Scientist: The target is the zinc uptake regulation protein from Pseudomonadota.

Target sequence: MMAMSHQHSAADRAEHIAEAERRCTAANESLTPLRKRVFELLIDQHGPAKAYDLLPLLDGEKQAKPPTIYRALDFLVRMGLAHRIESMNAFVACEIGSCERSTIFLICEKCGGAEEFDAGHALVDLTDAAKKDGFAIRRTMIEASGVCGACQSAV

Starting binder sequence: SGDLRKVLRRAIDLVKEQALKMEKVDEERLEQIGYEMMKKALRESPVKFKSDDDMLDTVEEQYDEVYNAAMPFVDKLMALKRKLNN

The two are predicted to dock like this:
């Protein structure tokens, strides 16, 4: 567990939601109440969240079924509002202002936290190598696992 | 109708096939696989929908039947894989 959690302030939360609405409107899509609720749940997490763990948090449902949340998560990923962390089979909300070119996730093996970082020059070398081979990269995602600073400090 | 029932049978078979490919069967991942395989089976079928939303409504309505039909096989597979990995 990280000694310091990345909590979003009320202003940050409101800005995330406003950005999500702008992206959906620009794409001629609807951020329905369900889609918005799932996005809010992701923003409120202290790291990547599995659909299984989010499902019981949907309020006002008789019993939400797994496809209900996967359908919403698929939408959020398609809109660039969330990222799927393949190694964890989990989802995390996209940070406001993050560069789409740089999608490195550092995953702590002890607390399960994930942080999005700029890849720096690592993407340049990959892009250059792919161009020499005649391959056009459309998307790159890098996942790395280790131990975060907070967990390294734990006794 | 026979067409929808054939699609659901196909989805069940696809879930079973995916479970066989997994080195370790994980219930959380299998729920996602159930969702994906139902979409695949419906999209490949002659069943027509007015929109993607109508198709996804059918996925949500039929999910429990498909998932629960596959689970006895998956449970036996998990037990077998644990025995073979010991």
């Amino acid at each position: 567990m990280m000694a310091m959690s990345h909590q979003h302030s009320a202003a940050d939360r409101a800005e995330h939601i406003a950005e999500a609405e702008r992206r959906c409107t620009a794409a001629n899509e609807s951020l329905t109440p369900l889609r918005k609720r799932v996005f809010e749940l992701l923003i409120d997490q202290h790291g990547p969240a599995k659909a299984y763990d989010l499902l019981p948090l949907l309020d006002g449902e008789k019993q939400a079924k797994p496809p209900t949340i996967y359908r919403a998560l698929d939408f959020l990923v398609r809109m660039g509002l969330a990222h799927r962390i393949e190694s964890m089979n989990a989802f995390v909300a996209c940070e406001i202002g993050s560069c789409e070119r740089s999608t490195i996730f550092l995953i702590c093996e002890k607390c399960g936290g994930a942080e999005e970082f700029d890849a720096g020059h690592a993407l340049v070398d990959l892009t250059d190598a792919a161009k020499k081979d005649g391959f056009a990269i459309r998307r790159t995602m890098i996942e790395a696992s280790g131990v975060c600073g907070a967990c390294q400090s734990a006794v | 109708s026979g067409d929808l029932r054939k699609v659901l049978r196909r989805a069940i078979d696809l879930v079973k096939e995916q479970a066989l490919k997994m080195e370790k069967v994980d219930e959380e991942r299998l729920e996602q696989i159930g969702y994906e395989m139902m979409k695949k089976a419906l999209r490949e079928s002659p069943v027509k929908f007015k929109s993607d939303d109508d198709m996804l409504d059918t996925v949500e309505e039929q999910y429990d039947e498909v998932y629960n039909a596959a689970m006895p096989f998956v449970d036996k597979l998990m037990a077998l894989k644990r025995k073979l990995n010991n």

Colleague: Every structure and binding outcome here comes from computation rather than measurement.

Scientist: Which binds more strongly, the L56H variant or its parent sequence, the starting binder?

Colleague: The parent sequence, by a wide predicted margin. L56, on the binder's third helix, rests against target R71, whereas the histidine variant has no reliably modelled position on the target. Leucine probably suits the hydrocarbon stretch of that arginine better than a polar ring does.

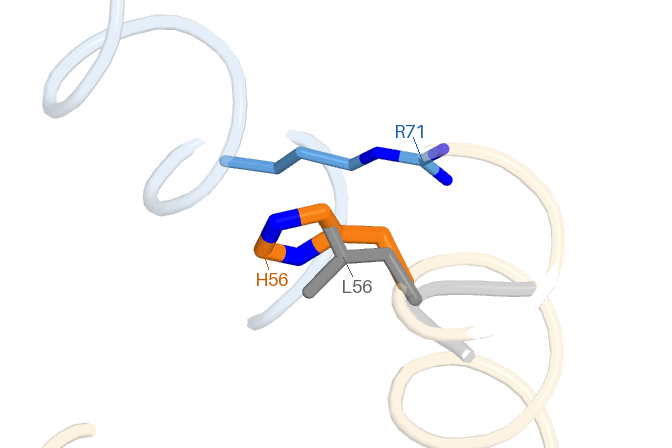
L56H overlaid on the parent's pose near target R71, with the old side chain gray, the new one orange and target residues blue. In every panel, a dashed line is a polar contact in that particular model; the text goes by what most predictions agree on, which may be fewer bonds.

Scientist: After D57E, does the binder bind more or less avidly?

Colleague: Far less avidly, the predictions suggest. Binder D57, also on helix 3, forms a salt bridge with target R71. Glutamate keeps the charge, yet the docking becomes uncertain, so side-chain length seems to matter here.

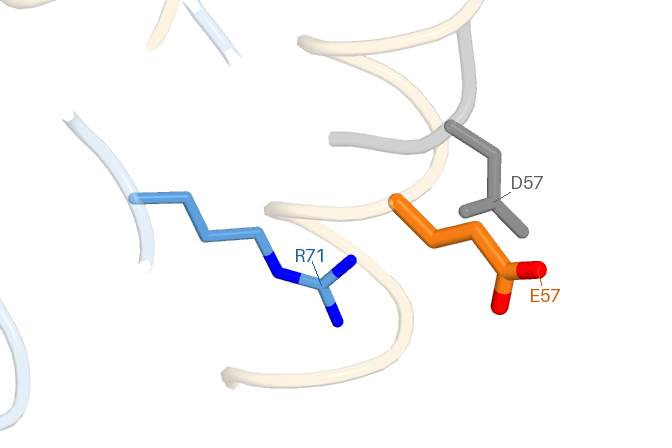
D57E beside target R71.

Scientist: Would ordering E28S give me a better binder than I have now?

Colleague: Yes, a better one is predicted, and it becomes the parent sequence. On binder helix 2, E28 lies against target K50 and Y52 and pairs with the lysine's charge. Serine gives up K50 but keeps Y52, adding a hydrogen bond to target N89 and a backbone hydrogen bond to target Y70. Binder R29 also meets N89. The smaller residue may let this part of the helix settle closer.

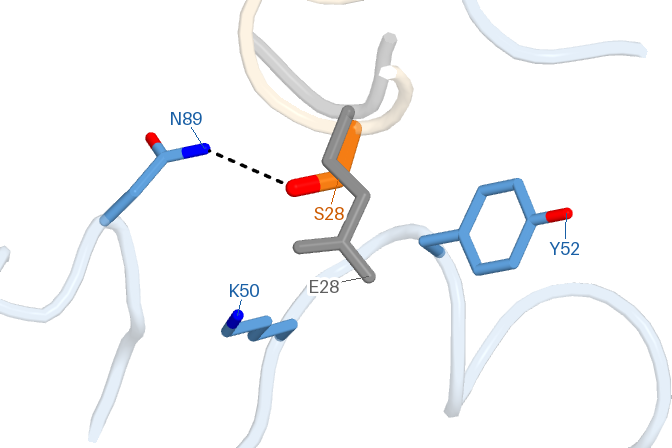
E28S with target K50, Y52 and N89.

Scientist: Would you expect V7A+M22E to loosen the binder's hold?

Colleague: No, the modelled hold tightens, so both mutations join the parent sequence. Binder position 7 is in helix 1 and position 22 is in a loop, and neither has a lasting target contact before or after. Binder R29 loses its packing against target N89. These contacts don't explain the gain, and neither mutation can be credited alone.

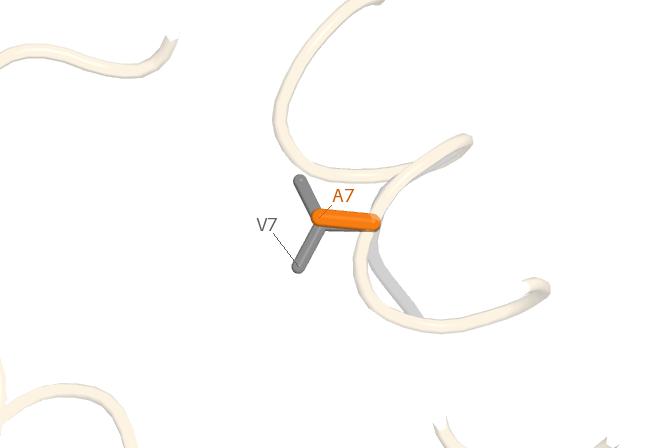
V7A, with no target residue near enough to draw.

Scientist: Suppose I claim Y35D binds better than this parent sequence. Do you agree?

Colleague: I disagree; it is predicted to bind far worse. Binder Y35, on helix 2, nestles against target P67, Y70, R71 and D74 and hydrogen-bonds to D74. With aspartate, no convincing complex emerges. Removing the ring and putting a negative charge near D74 could both hurt.

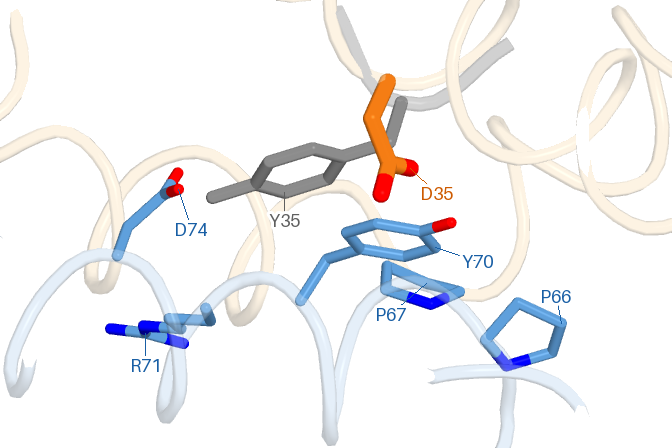
Y35D overlaid on the parent's pose, with target P66, P67, Y70, R71 and D74.

Scientist: In which direction does E60D move binding?

Colleague: Sharply downward, as computed. From binder helix 3, E60 touches target P67 and T68, hydrogen-bonds to T68 and forms a salt bridge with R71. Aspartate retains only the salt bridge. Glutamate's extra methylene apparently supplies the reach to engage these residues together.

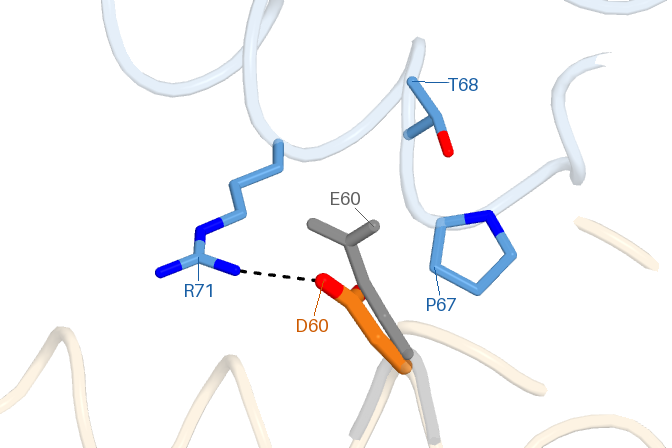
E60D with target P67, T68 and R71.

Scientist: Rank Y35Q+Y63F against the parent sequence. Which binds more strongly?

Colleague: The parent sequence is predicted to be much stronger. The variant removes the binder's Y35 ring from its patch around target Y70, and strips the hydroxyl from binder Y63, which sits on helix 3 against target P66 and P67. Its placement on the target is unresolved, and the damage can't be apportioned between the mutations.

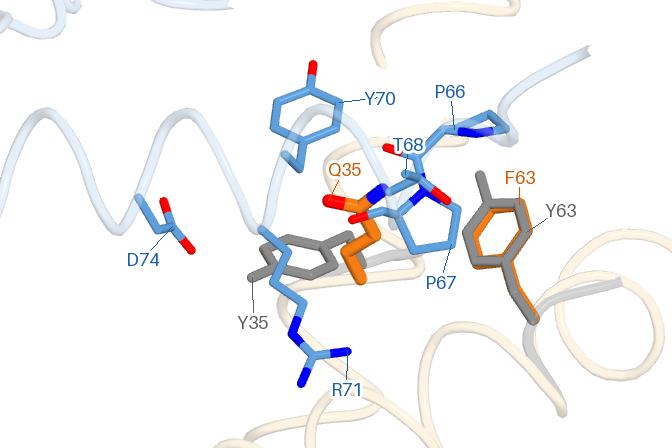
Y35Q+Y63F overlaid on the parent's pose, with target P66, P67, T68, Y70, R71 and D74.

Scientist: With D64W, is binding more or less avid?

Colleague: Much less avid, by prediction. Binder D64, on helix 3, lies against target K65 and forms a salt bridge with it. Tryptophan leaves no dependable bound arrangement, plausibly because a bulky neutral ring can't replace that charge pairing.

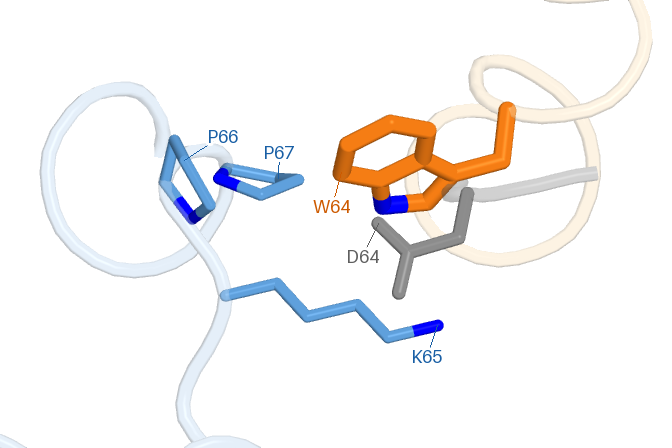
D64W with target K65, P66 and P67.

Scientist: Would I get a better binder by ordering E60F?

Colleague: No, expect a far worse one. Phenylalanine can supply neither binder E60's hydrogen bond to target T68 nor its salt bridge with target R71, and the complex is poorly defined. Together with E60D, this suggests the position needs both reach and an acidic tip.

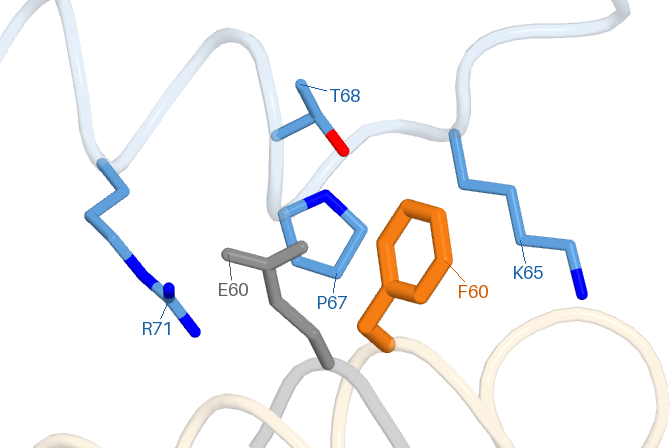
E60F with target K65, P67, T68 and R71.

Scientist: Should D57L loosen the hold on the target?

Colleague: Yes, the predicted hold loosens greatly. Leucine removes the charge that pairs binder D57 with target R71, and the variant can't be placed with confidence. Since glutamate also fares badly, a short acidic side chain appears to fit best.

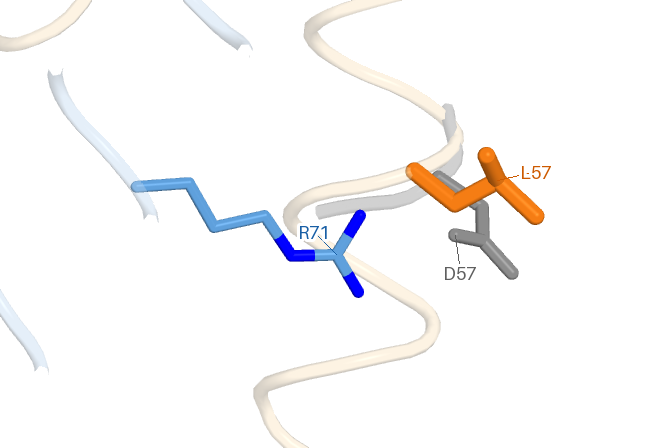
D57L overlaid on the parent's pose beside target R71.

Scientist: Say Y35W+M78E is a better binder than the parent sequence. Agree or disagree?

Colleague: Disagree; computed binding is about equal, and neither mutation is kept. Binder W35 preserves tyrosine's packing against target P67, Y70, R71 and D74, along with the hydrogen bond to D74, as suits another aromatic donor. Binder position 78, on helix 3, has no sustained target contact either way, while binder E60 stops packing against target T68. Tryptophan looks tolerated, at least in this pairing.

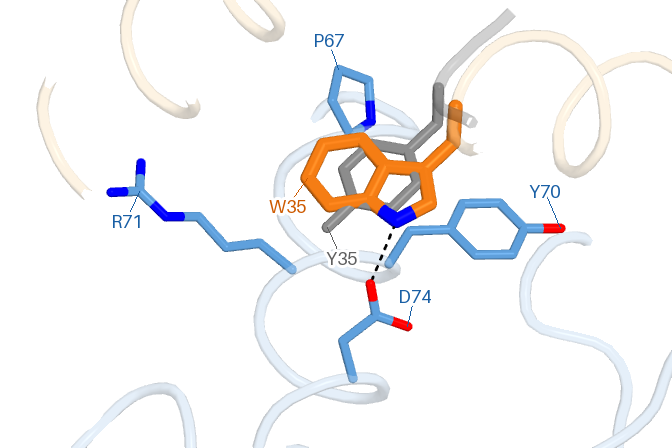
Y35W with target P67, Y70, R71 and D74.

Scientist: Which way, if any, does binding shift with Y63W?

Colleague: Upward: predicted binding improves, and this becomes the parent sequence. Binder W63 keeps tyrosine's contacts with target P66 and P67 and extends to K65. Elsewhere, binder V59 now meets target P67 and binder Q32 meets target N89, though binder Y35 no longer packs against target D74. The larger ring probably covers the prolines and the neighboring lysine more fully.

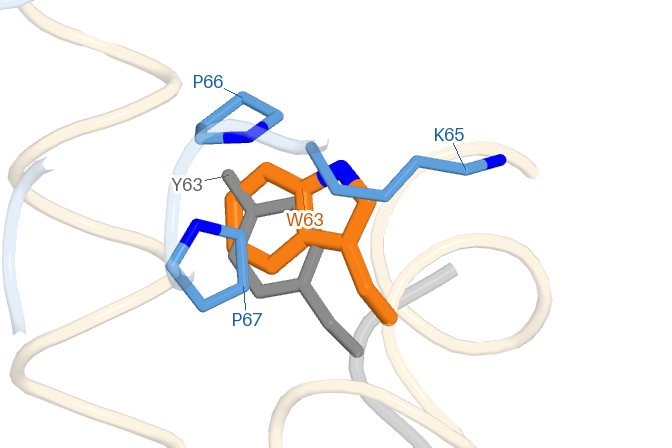
Y63W with target K65, P66 and P67.

Scientist: Between Y35I and the updated parent sequence, which is stronger?

Colleague: The parent sequence has the stronger predicted binding. Isoleucine still rests on target P67 and Y70 but can't hydrogen-bond to D74. Binder S28 trades its packing against target Y52 for a hydrogen bond to N89. Binder R29 and E36 also cease to sit near the like charges of target R84 and D74, respectively. That relief apparently doesn't make up for losing an aromatic donor.

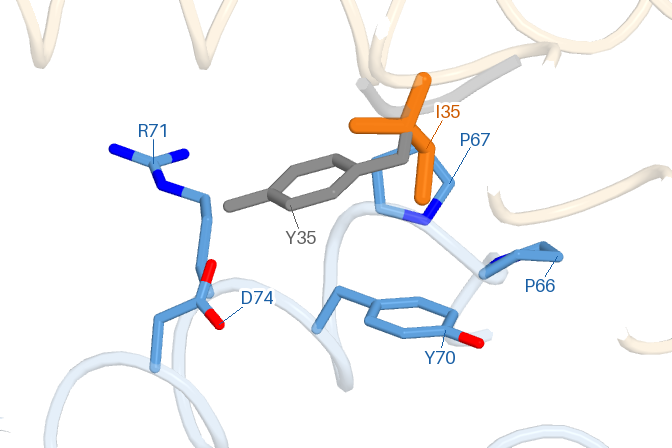
Y35I with target P66, P67, Y70, R71 and D74.

Scientist: Does Q32F make the binder more or less avid?

Colleague: Apparently neither; modelled binding looks unchanged, so glutamine stays. Binder Q32, on helix 2, contacts target Y70 and N89 and hydrogen-bonds to N89. Phenylalanine loses that bond but extends the packing to target R84, and binder Y35 regains its packing against target D74. The gains and the loss may cancel.

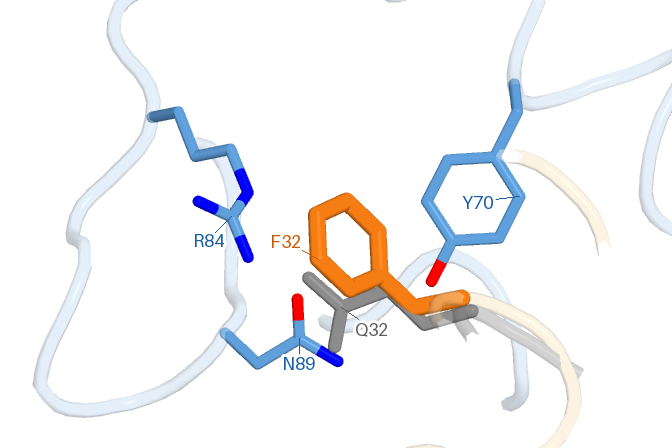
Q32F with target Y70, R84 and N89.

Scientist: If I order D53E, do I get a better binder?

Colleague: No, an equivalent one is predicted, and the parent sequence stands. Binder D53, on helix 3, holds target R71 through a salt bridge and a backbone hydrogen bond. Glutamate keeps both and adds a salt bridge to target R35, without evident benefit. Unlike binder positions 57 and 60, this one seems to accept either acid.

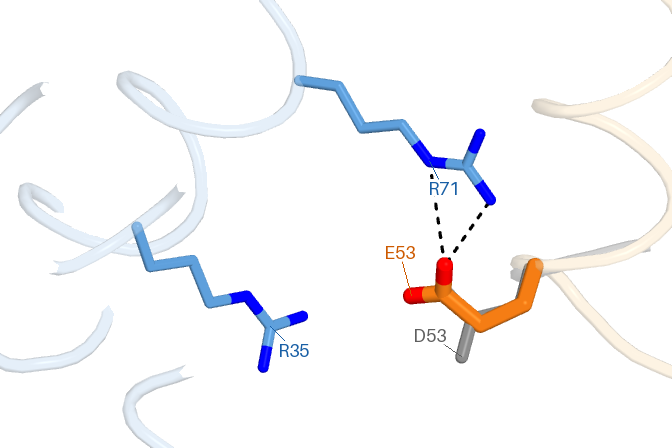
D53E with target R35 and R71.

Scientist: Do you expect R5E+E31W to loosen the hold?

Colleague: No, the computed hold is about the same, and neither mutation is carried forward. On binder helix 2, E31 lies against target Y52 and P66, and tryptophan spreads further to A51 and L55. Binder Q32 gains a hydrogen bond to target R84, while binder position 5, in helix 1, makes no stable contact with either side chain. The broader packing brings no net gain, although the mutations could offset each other.

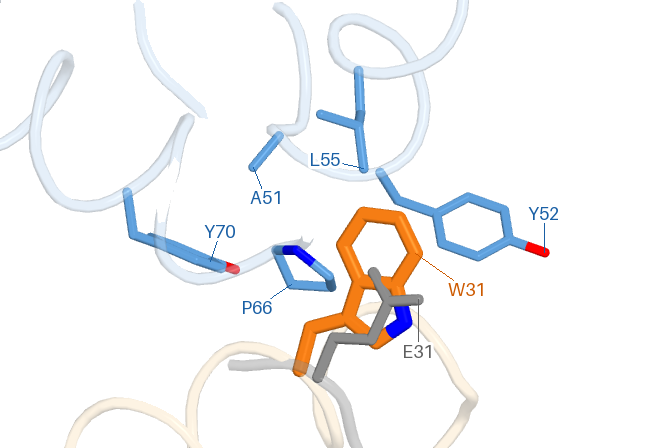
E31W with target A51, Y52, L55, P66 and Y70.

Scientist: Which variant ranks best overall?

Colleague: The one carrying V7A+M22E+E28S+Y63W. It is predicted to bind far better than the start, with a confidently modelled interface.

Its sequence is: SGDLRKALRRAIDLVKEQALKEEKVDESRLEQIGYEMMKKALRESPVKFKSDDDMLDTVEEQWDEVYNAAMPFVDKLMALKRKLNN

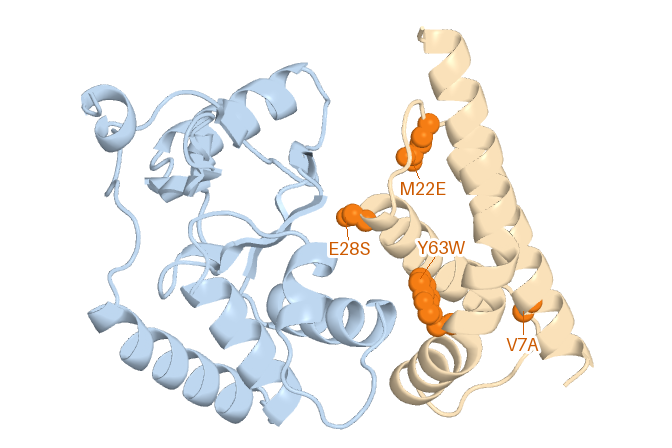
The whole final complex, with the target pale blue, the binder pale orange and the side chains of V7A+M22E+E28S+Y63W as orange spheres.

Scientist: So what does this target want from a binder?

Colleague: The predictions favor acids facing its basic residues and aromatic rings over its prolines, presented by binder helices 2 and 3. Around target R71, the binder does best with either acid at 53, leucine at 56, aspartate at 57 and glutamate at 60, which also reaches target T68. Binder D64 pairs with target K65, and binder K39 with target D74, though K39 is never varied.

Tryptophan is favored at binder position 63, across target K65, P66 and P67. Binder position 35 suits a ring that covers target P67 and Y70 while hydrogen-bonding to D74. Near target Y52, a small serine is preferred to glutamate at binder position 28. Binder position 32, and perhaps 31, accepts an aromatic without clear gain.

The predictions argue against histidine at binder position 56, a nonaromatic residue at 35, hydrophobic replacements for the acids at 57, 60 and 64, and changing the acid's length at 57 or 60, where keeping the charge is not enough.